# Shaping a minibinder against a phage protein

The target is a phage protein from Enterobacterales.

Target sequence: MKTEMIIEKVIDAGLSVFEHENNGDFGDGVMHLTIVGGVRRVEFYPTTETVYANAVKGKFPVFKQKNAGITVAIRIAKSGV

Starting binder: QNLNKRIRFRAAEPVIKRIAEHTGTSPDDVRELIRLGNAEEKGNFYALRAMSTMARHNKVIDAIIAFSDGLEDLKAQ

Predicted structure:
């Protein structure tokens, strides 16, 4: 899935995204997205489709899953689990 | 580290409204500052902050930077 489509899915879910530069690249070269606006801050890596979310003390343990995909990332961001 | 870090911020309307409420500004101000920050040196919000002279704009830019760095959390609560 292309990064632009990933961002569209995040926005459609009512969340927001920070794209991080990767060696001066944005767009096609983006390797890391941070998803905010839900109950958890979620890091998403488009190439490996890895989803990572830091633990939230007293609420959620660390979440990390390779090849999880953007639907999982949105679920974790919105619900925490 | 932060003076040279570039990001692009793509925000849904509920997030824009929450930033406006958090900073005591308007959604229109938030939208414009996101646009300007994304454009400035290809996403250099620190450069935009350095150029800004209006207190209400500074609040918005500082909030976006803080959310990007994880120093503040813009949770749907």
């Amino acid at each position: 899935m292309k990064t632009e489509m990933i961002i569209e899915k995040v926005i459609d879910a009512g969340l927001s995204v920070f794209e991080h530069e990767n060696n001066g690249d944005f767009g096609d070269g983006v390797m890391h997205l941070t998803i905010v606006g839900g109950v958890r801050r979620v890091e998403f890596y488009p190439t490996t489709e890895t989803v990572y979310a830091n633990a939230v003390k007293g609420k959620f343990p660390v979440f990390k899953q390779k090849n999880a995909g953007i639907t999982v990332a949105i679920r974790i961001a919105k619900s925490g689990v | 580290q932060n003076l040279n870090k570039r990001i692009r911020f793509r925000a849904a309307e509920p997030v824009i409204k929450r930033i406006a409420e958090h900073t005591g500004t308007s959604p229109d101000d938030v939208r414009e500052l996101i646009r300007l920050g994304n454009a400035e040196e290809k996403g250099n919000f620190y450069a935009l902050r350095a150029m800004s002279t209006m207190a209400r704009h500074n609040k918005v830019i500082d909030a976006i930077i803080a959310f990007s760095d994880g120093l503040e959390d813009l949770k749907a609560q």

Every structure and outcome here is a computed view of the interface, not a laboratory measurement.

## Round 1: Phe9Asn

The binder's Phe9 sits in a strand and rests against the target's Ser16 and Phe18. What does swapping it for asparagine do to binding?

Predicted binding falls sharply, and the variant finds no reliable placement. A small polar amide probably cannot replace the ring's nonpolar packing.

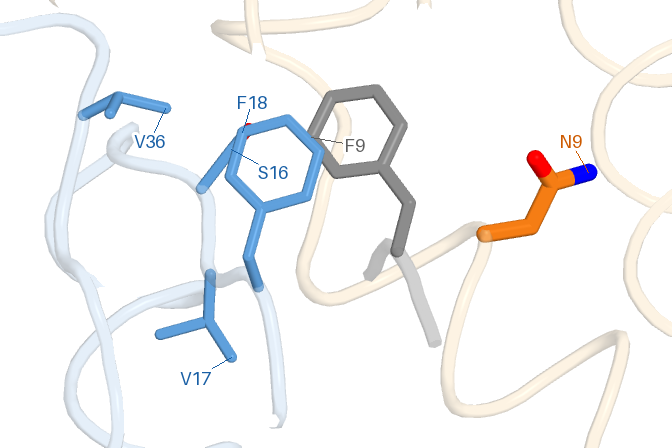
Phe9Asn, laid onto the earlier pose, with the old side chain gray, the new one orange, and target Ser16, Val17, Phe18 and Val36 blue. Each close-up shows one of several predicted models, with close polar atoms joined by dashes; a bond that most other predictions lack is treated as absent in the text.

## Round 2: Ala76Thr

Ala76, in the binder's tail, forms backbone hydrogen bonds with target Gly37 and Gly38. Would skipping Ala76Thr mean missing a better binder?

No, it is predicted to bind about the same. Threonine only grazes target Val39, which suggests that those bonds contribute little.

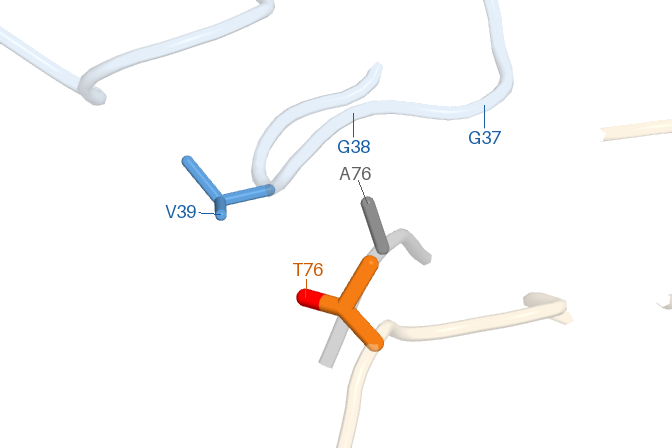
Ala76Thr beside target Gly37, Gly38 and Val39.

## Round 3: Arg10Glu

The binder's strand residue Arg10 forms a salt bridge with target Glu4, leans on Ile7 and hydrogen-bonds to Val17, backbone to backbone. Is Arg10Glu one to keep, cut or shrug at?

Cut it: modelled binding is far worse, with no dependable bound arrangement. Reversing the charge likely turns attraction to Glu4 into repulsion.

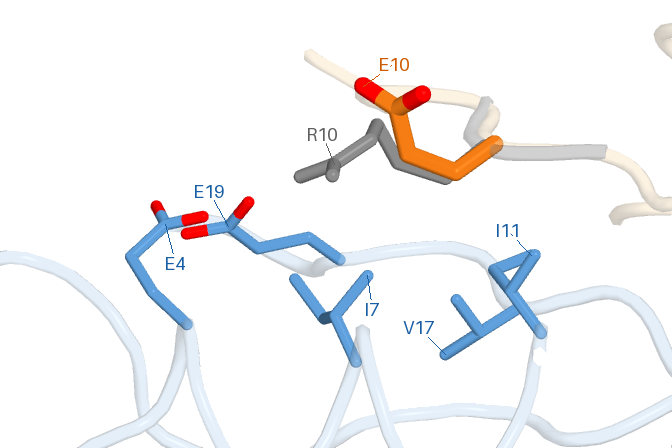
Arg10Glu with target Glu4, Ile7, Val17 and Glu19.

## Round 4: Leu74Tyr

Leu74, in the binder's tail, shares a backbone hydrogen bond with target Gly37. If our budget covers only improvements, does Leu74Tyr qualify?

It doesn't; predicted binding is flat. Tyrosine merely brushes Gly37, so its ring apparently finds no useful surface.

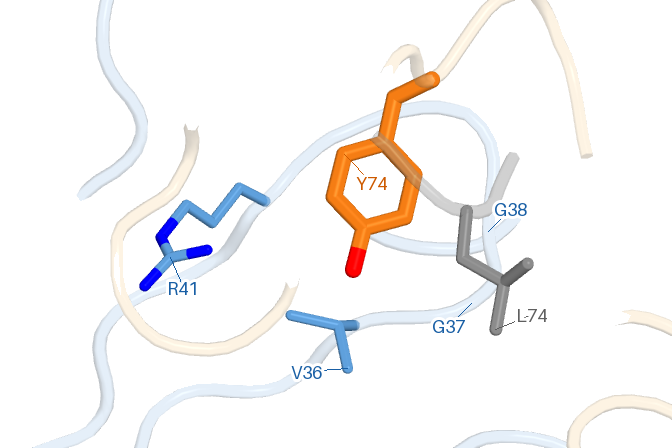
Leu74Tyr near target Val36, Gly37, Gly38 and Arg41, with the old binder laid onto the new pose.

## Round 5: Ile64Tyr

Ile64, in the binder's fourth helix, lightly touches target Phe18. Is Ile64Tyr worth synthesizing for tighter binding?

No, it is expected to bind far worse, and no convincing complex emerges. The light original contact doesn't explain so large a loss; perhaps tyrosine crowds the interface or the binder's own core.

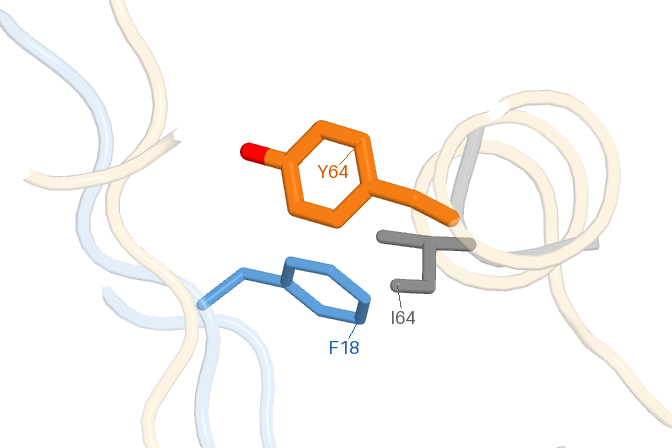
Ile64Tyr beside target Phe18.

## Round 6: Ala76Met

The binder still has Ala76, bonded through its backbone to target Gly37 and Gly38. Should methionine enhance affinity or reduce it?

It is expected to do neither. Met76 lies against Gly37 and retains the Gly38 bond, seemingly an even trade.

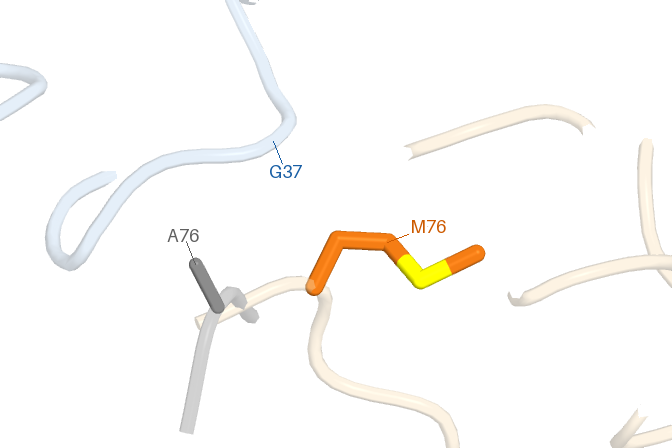
Ala76Met near target Gly37, with the old binder laid onto the new pose.

## Round 7: Ala76Asn

Now take the same binder alanine, beside the target's glycines, and make it asparagine. What follows for binding?

Predicted binding is essentially unaltered. Asn76 holds no lasting contact, while binder Ala12 gains a backbone hydrogen bond with target Leu15. With threonine, methionine and asparagine all tolerated, this side chain probably matters little.

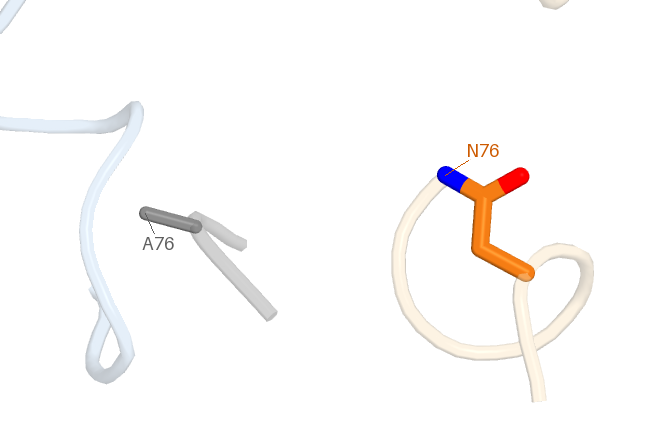
Ala76Asn, with the old binder laid onto the new pose and no target residue near enough to draw.

## Round 8: Pro14Tyr

Pro14, in the binder's first helix, just reaches target Gly14. Would leaving out Pro14Tyr cost us a better binder?

No, computed binding declines, so the starting design stays. Tyr14 skims target Gly37, and binder Ile64 settles against target Phe18. These contacts don't explain the decline; proline may help shape the start of the helix.

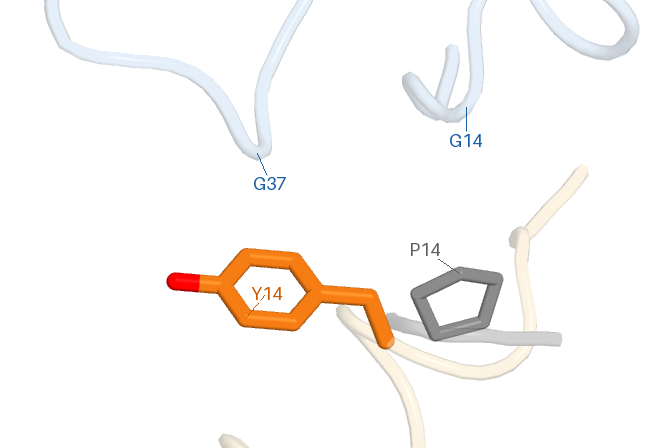
Pro14Tyr with target Gly14 and Gly37.

## Round 9: Ile7Val

Ile7, in the binder's strand, lies against target Phe18. What is your call on Ile7Val: keep, cut or indifferent?

Keep: predicted binding improves, making this the best design so far. Val7 touches both Phe18 and His20 of the target, and binder Ala12 gains packing and a backbone hydrogen bond with target Leu15. Valine retains the beta-branching that suits strands, and its smaller size may let the chains sit closer.

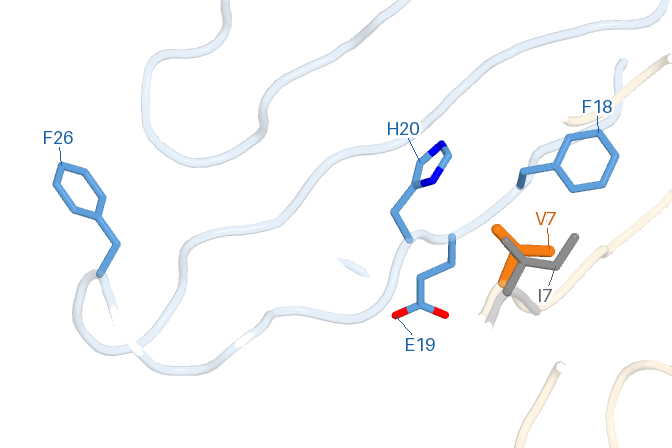
Ile7Val with target Phe18, Glu19, His20 and Phe26.

## Round 10: Arg8Val

Next along the binder's strand, Arg8 rests on target Glu19 and pairs with its backbone. Does Arg8Val earn a place in a budget reserved for improvements?

It doesn't; modelled binding goes down. Valine preserves both kinds of contact, but binder Ala12 loses its bond to target Leu15. Arginine's positive charge probably suits the acidic Glu19 better.

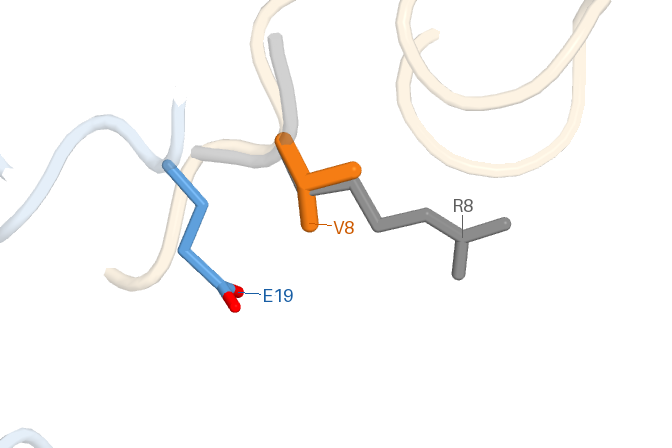
Arg8Val beside target Glu19.

## Round 11: Val7Gln

The binder's Val7 nestles against target Phe18 and His20. If we want tighter binding, should we make Val7Gln?

No, it is predicted to bind worse. Glutamine reaches the same residues, so the contacts alone give no reason. A flexible polar chain may fit this aromatic patch less well than compact, nonpolar valine.

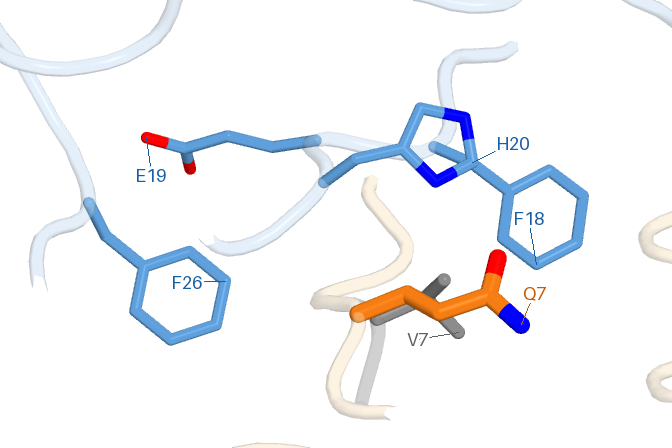
Val7Gln with target Phe18, Glu19, His20 and Phe26.

## Round 12: Phe67Ile

Phe67, in the binder's fourth helix, contacts target Phe18 and Val36, and its backbone hydrogen-bonds to Arg41. Do you expect Phe67Ile to raise affinity or lower it?

The prediction is a rise, and the swap joins Val7 in the best design so far. Ile67 keeps those contacts, while binder Lys75 gains packing against target Val39. The smaller hydrophobic side chain may fit the same surface more comfortably.

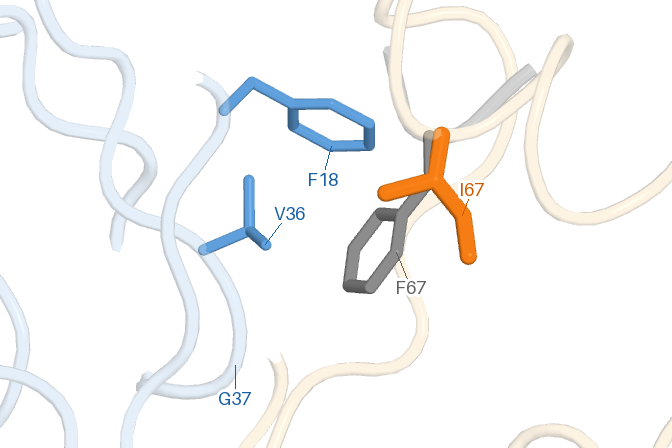
Phe67Ile with target Phe18, Val36 and Gly37.

## Round 13: Ser68Ala

In the same binder helix, Ser68 touches target Phe18 and bonds through its backbone to Arg41. How would you sum up the effect of Ser68Ala?

Computed binding is about the same, and serine stays. Alanine makes the same contacts, though binder Lys75 no longer rests on target Val39. The hydroxyl seems dispensable, as the hydrogen bond uses the backbone.

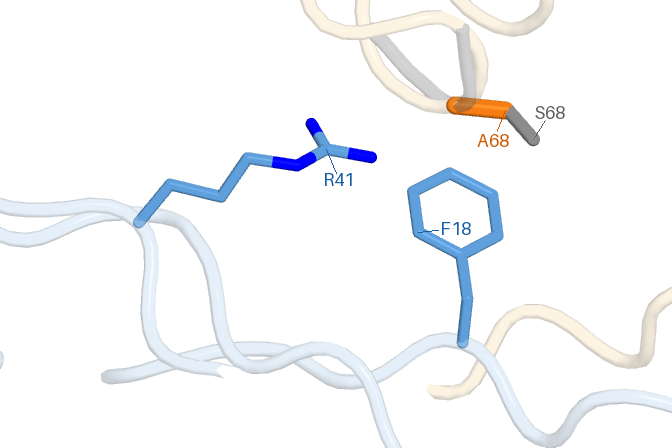
Ser68Ala with target Phe18 and Arg41.

## Round 14: Val7Asn

Return to the binder's Val7, against target Phe18 and His20. Would omitting Val7Asn mean overlooking a better binder?

No, predicted binding drops steeply, leaving no trustworthy placement. Asparagine is polar like glutamine and also a poor strand former, which may explain why it fares worse still.

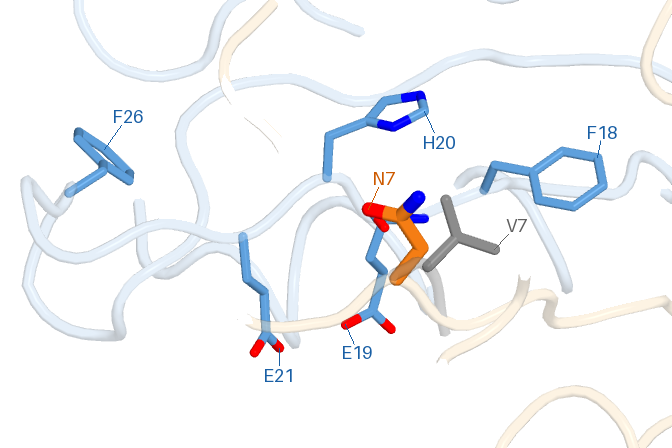
Val7Asn with target Phe18, His20, Glu21 and Phe26.

## Round 15: Val15Met

Val15, in the binder's first helix, sits against target Ser16. Do we keep Val15Met, cut it or stay indifferent?

Keep it: modelled binding improves greatly, giving a new best design so far. Met15 holds Ser16 and also reaches target Val36, while binder Phe9 gives up its Ser16 contact. The longer, flexible side chain likely covers nonpolar surface beyond valine's reach.

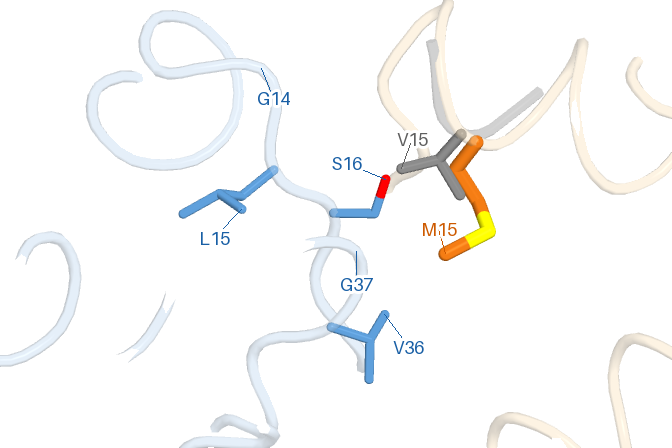
Val15Met with target Gly14, Leu15, Ser16, Val36 and Gly37.

## Round 16: Lys75Ser

Lys75, in the binder's tail, lies along target Val39 and hydrogen-bonds to its backbone. If we pay only for improvements, does Lys75Ser qualify?

It doesn't; predicted binding is level, so lysine stays. Serine only grazes target Gly37 and Gly38, and binder Arg10 loses its packing against target Val17. Again, the tail's contacts appear to count for little.

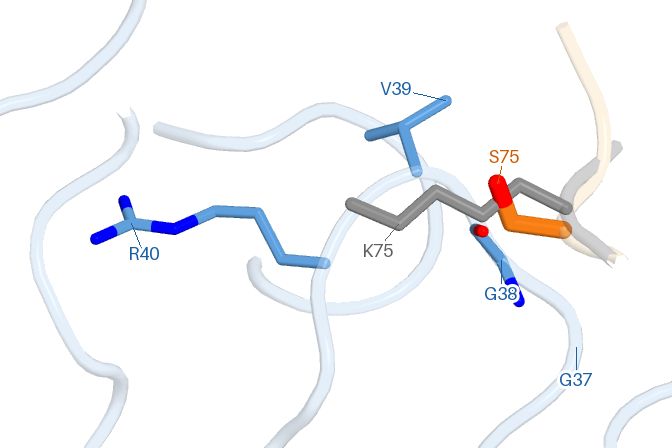
Lys75Ser with target Gly37, Gly38, Val39 and Arg40.

## What the target wants

The best design overall carries Ile7Val, Val15Met and Phe67Ile, and is predicted to bind far better than the start.

Final binder: QNLNKRVRFRAAEPMIKRIAEHTGTSPDDVRELIRLGNAEEKGNFYALRAMSTMARHNKVIDAIIAISDGLEDLKAQ

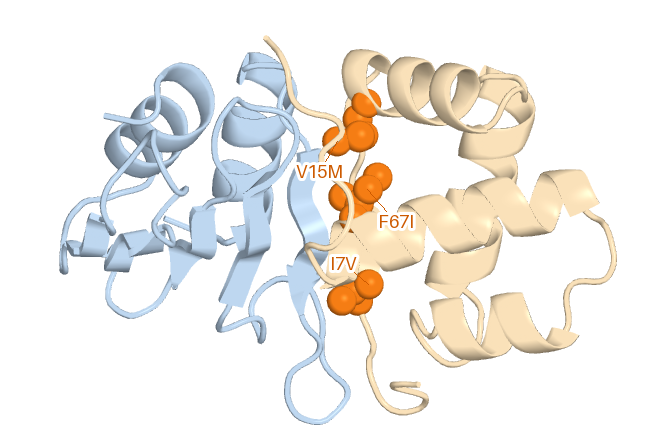
The final complex, with the target pale blue, the binder pale orange and side chains that differ from the start as orange spheres.

The predictions favor a binder strand that pairs with the target's backbone from Val17 to Glu21. Along it, they prefer a small, branched, nonpolar residue at position 7 and phenylalanine at 9, both against target Phe18. They also favor arginines at 8 and 10: in the final model both form salt bridges with target Glu19, and Arg10 also with Glu4.

In the binder's helices, they favor a long hydrophobic residue at 15, reaching target Val36, isoleucine over the aromatics tried at 64 and 67, beside target Phe18, and proline over tyrosine at 14. Binder positions 68 and 74 to 76 tolerate the swaps tried. The changes to avoid, by these predictions, are polar amides at 7 or 9, loss of positive charge at 8, its reversal at 10, and a bulky ring at 64.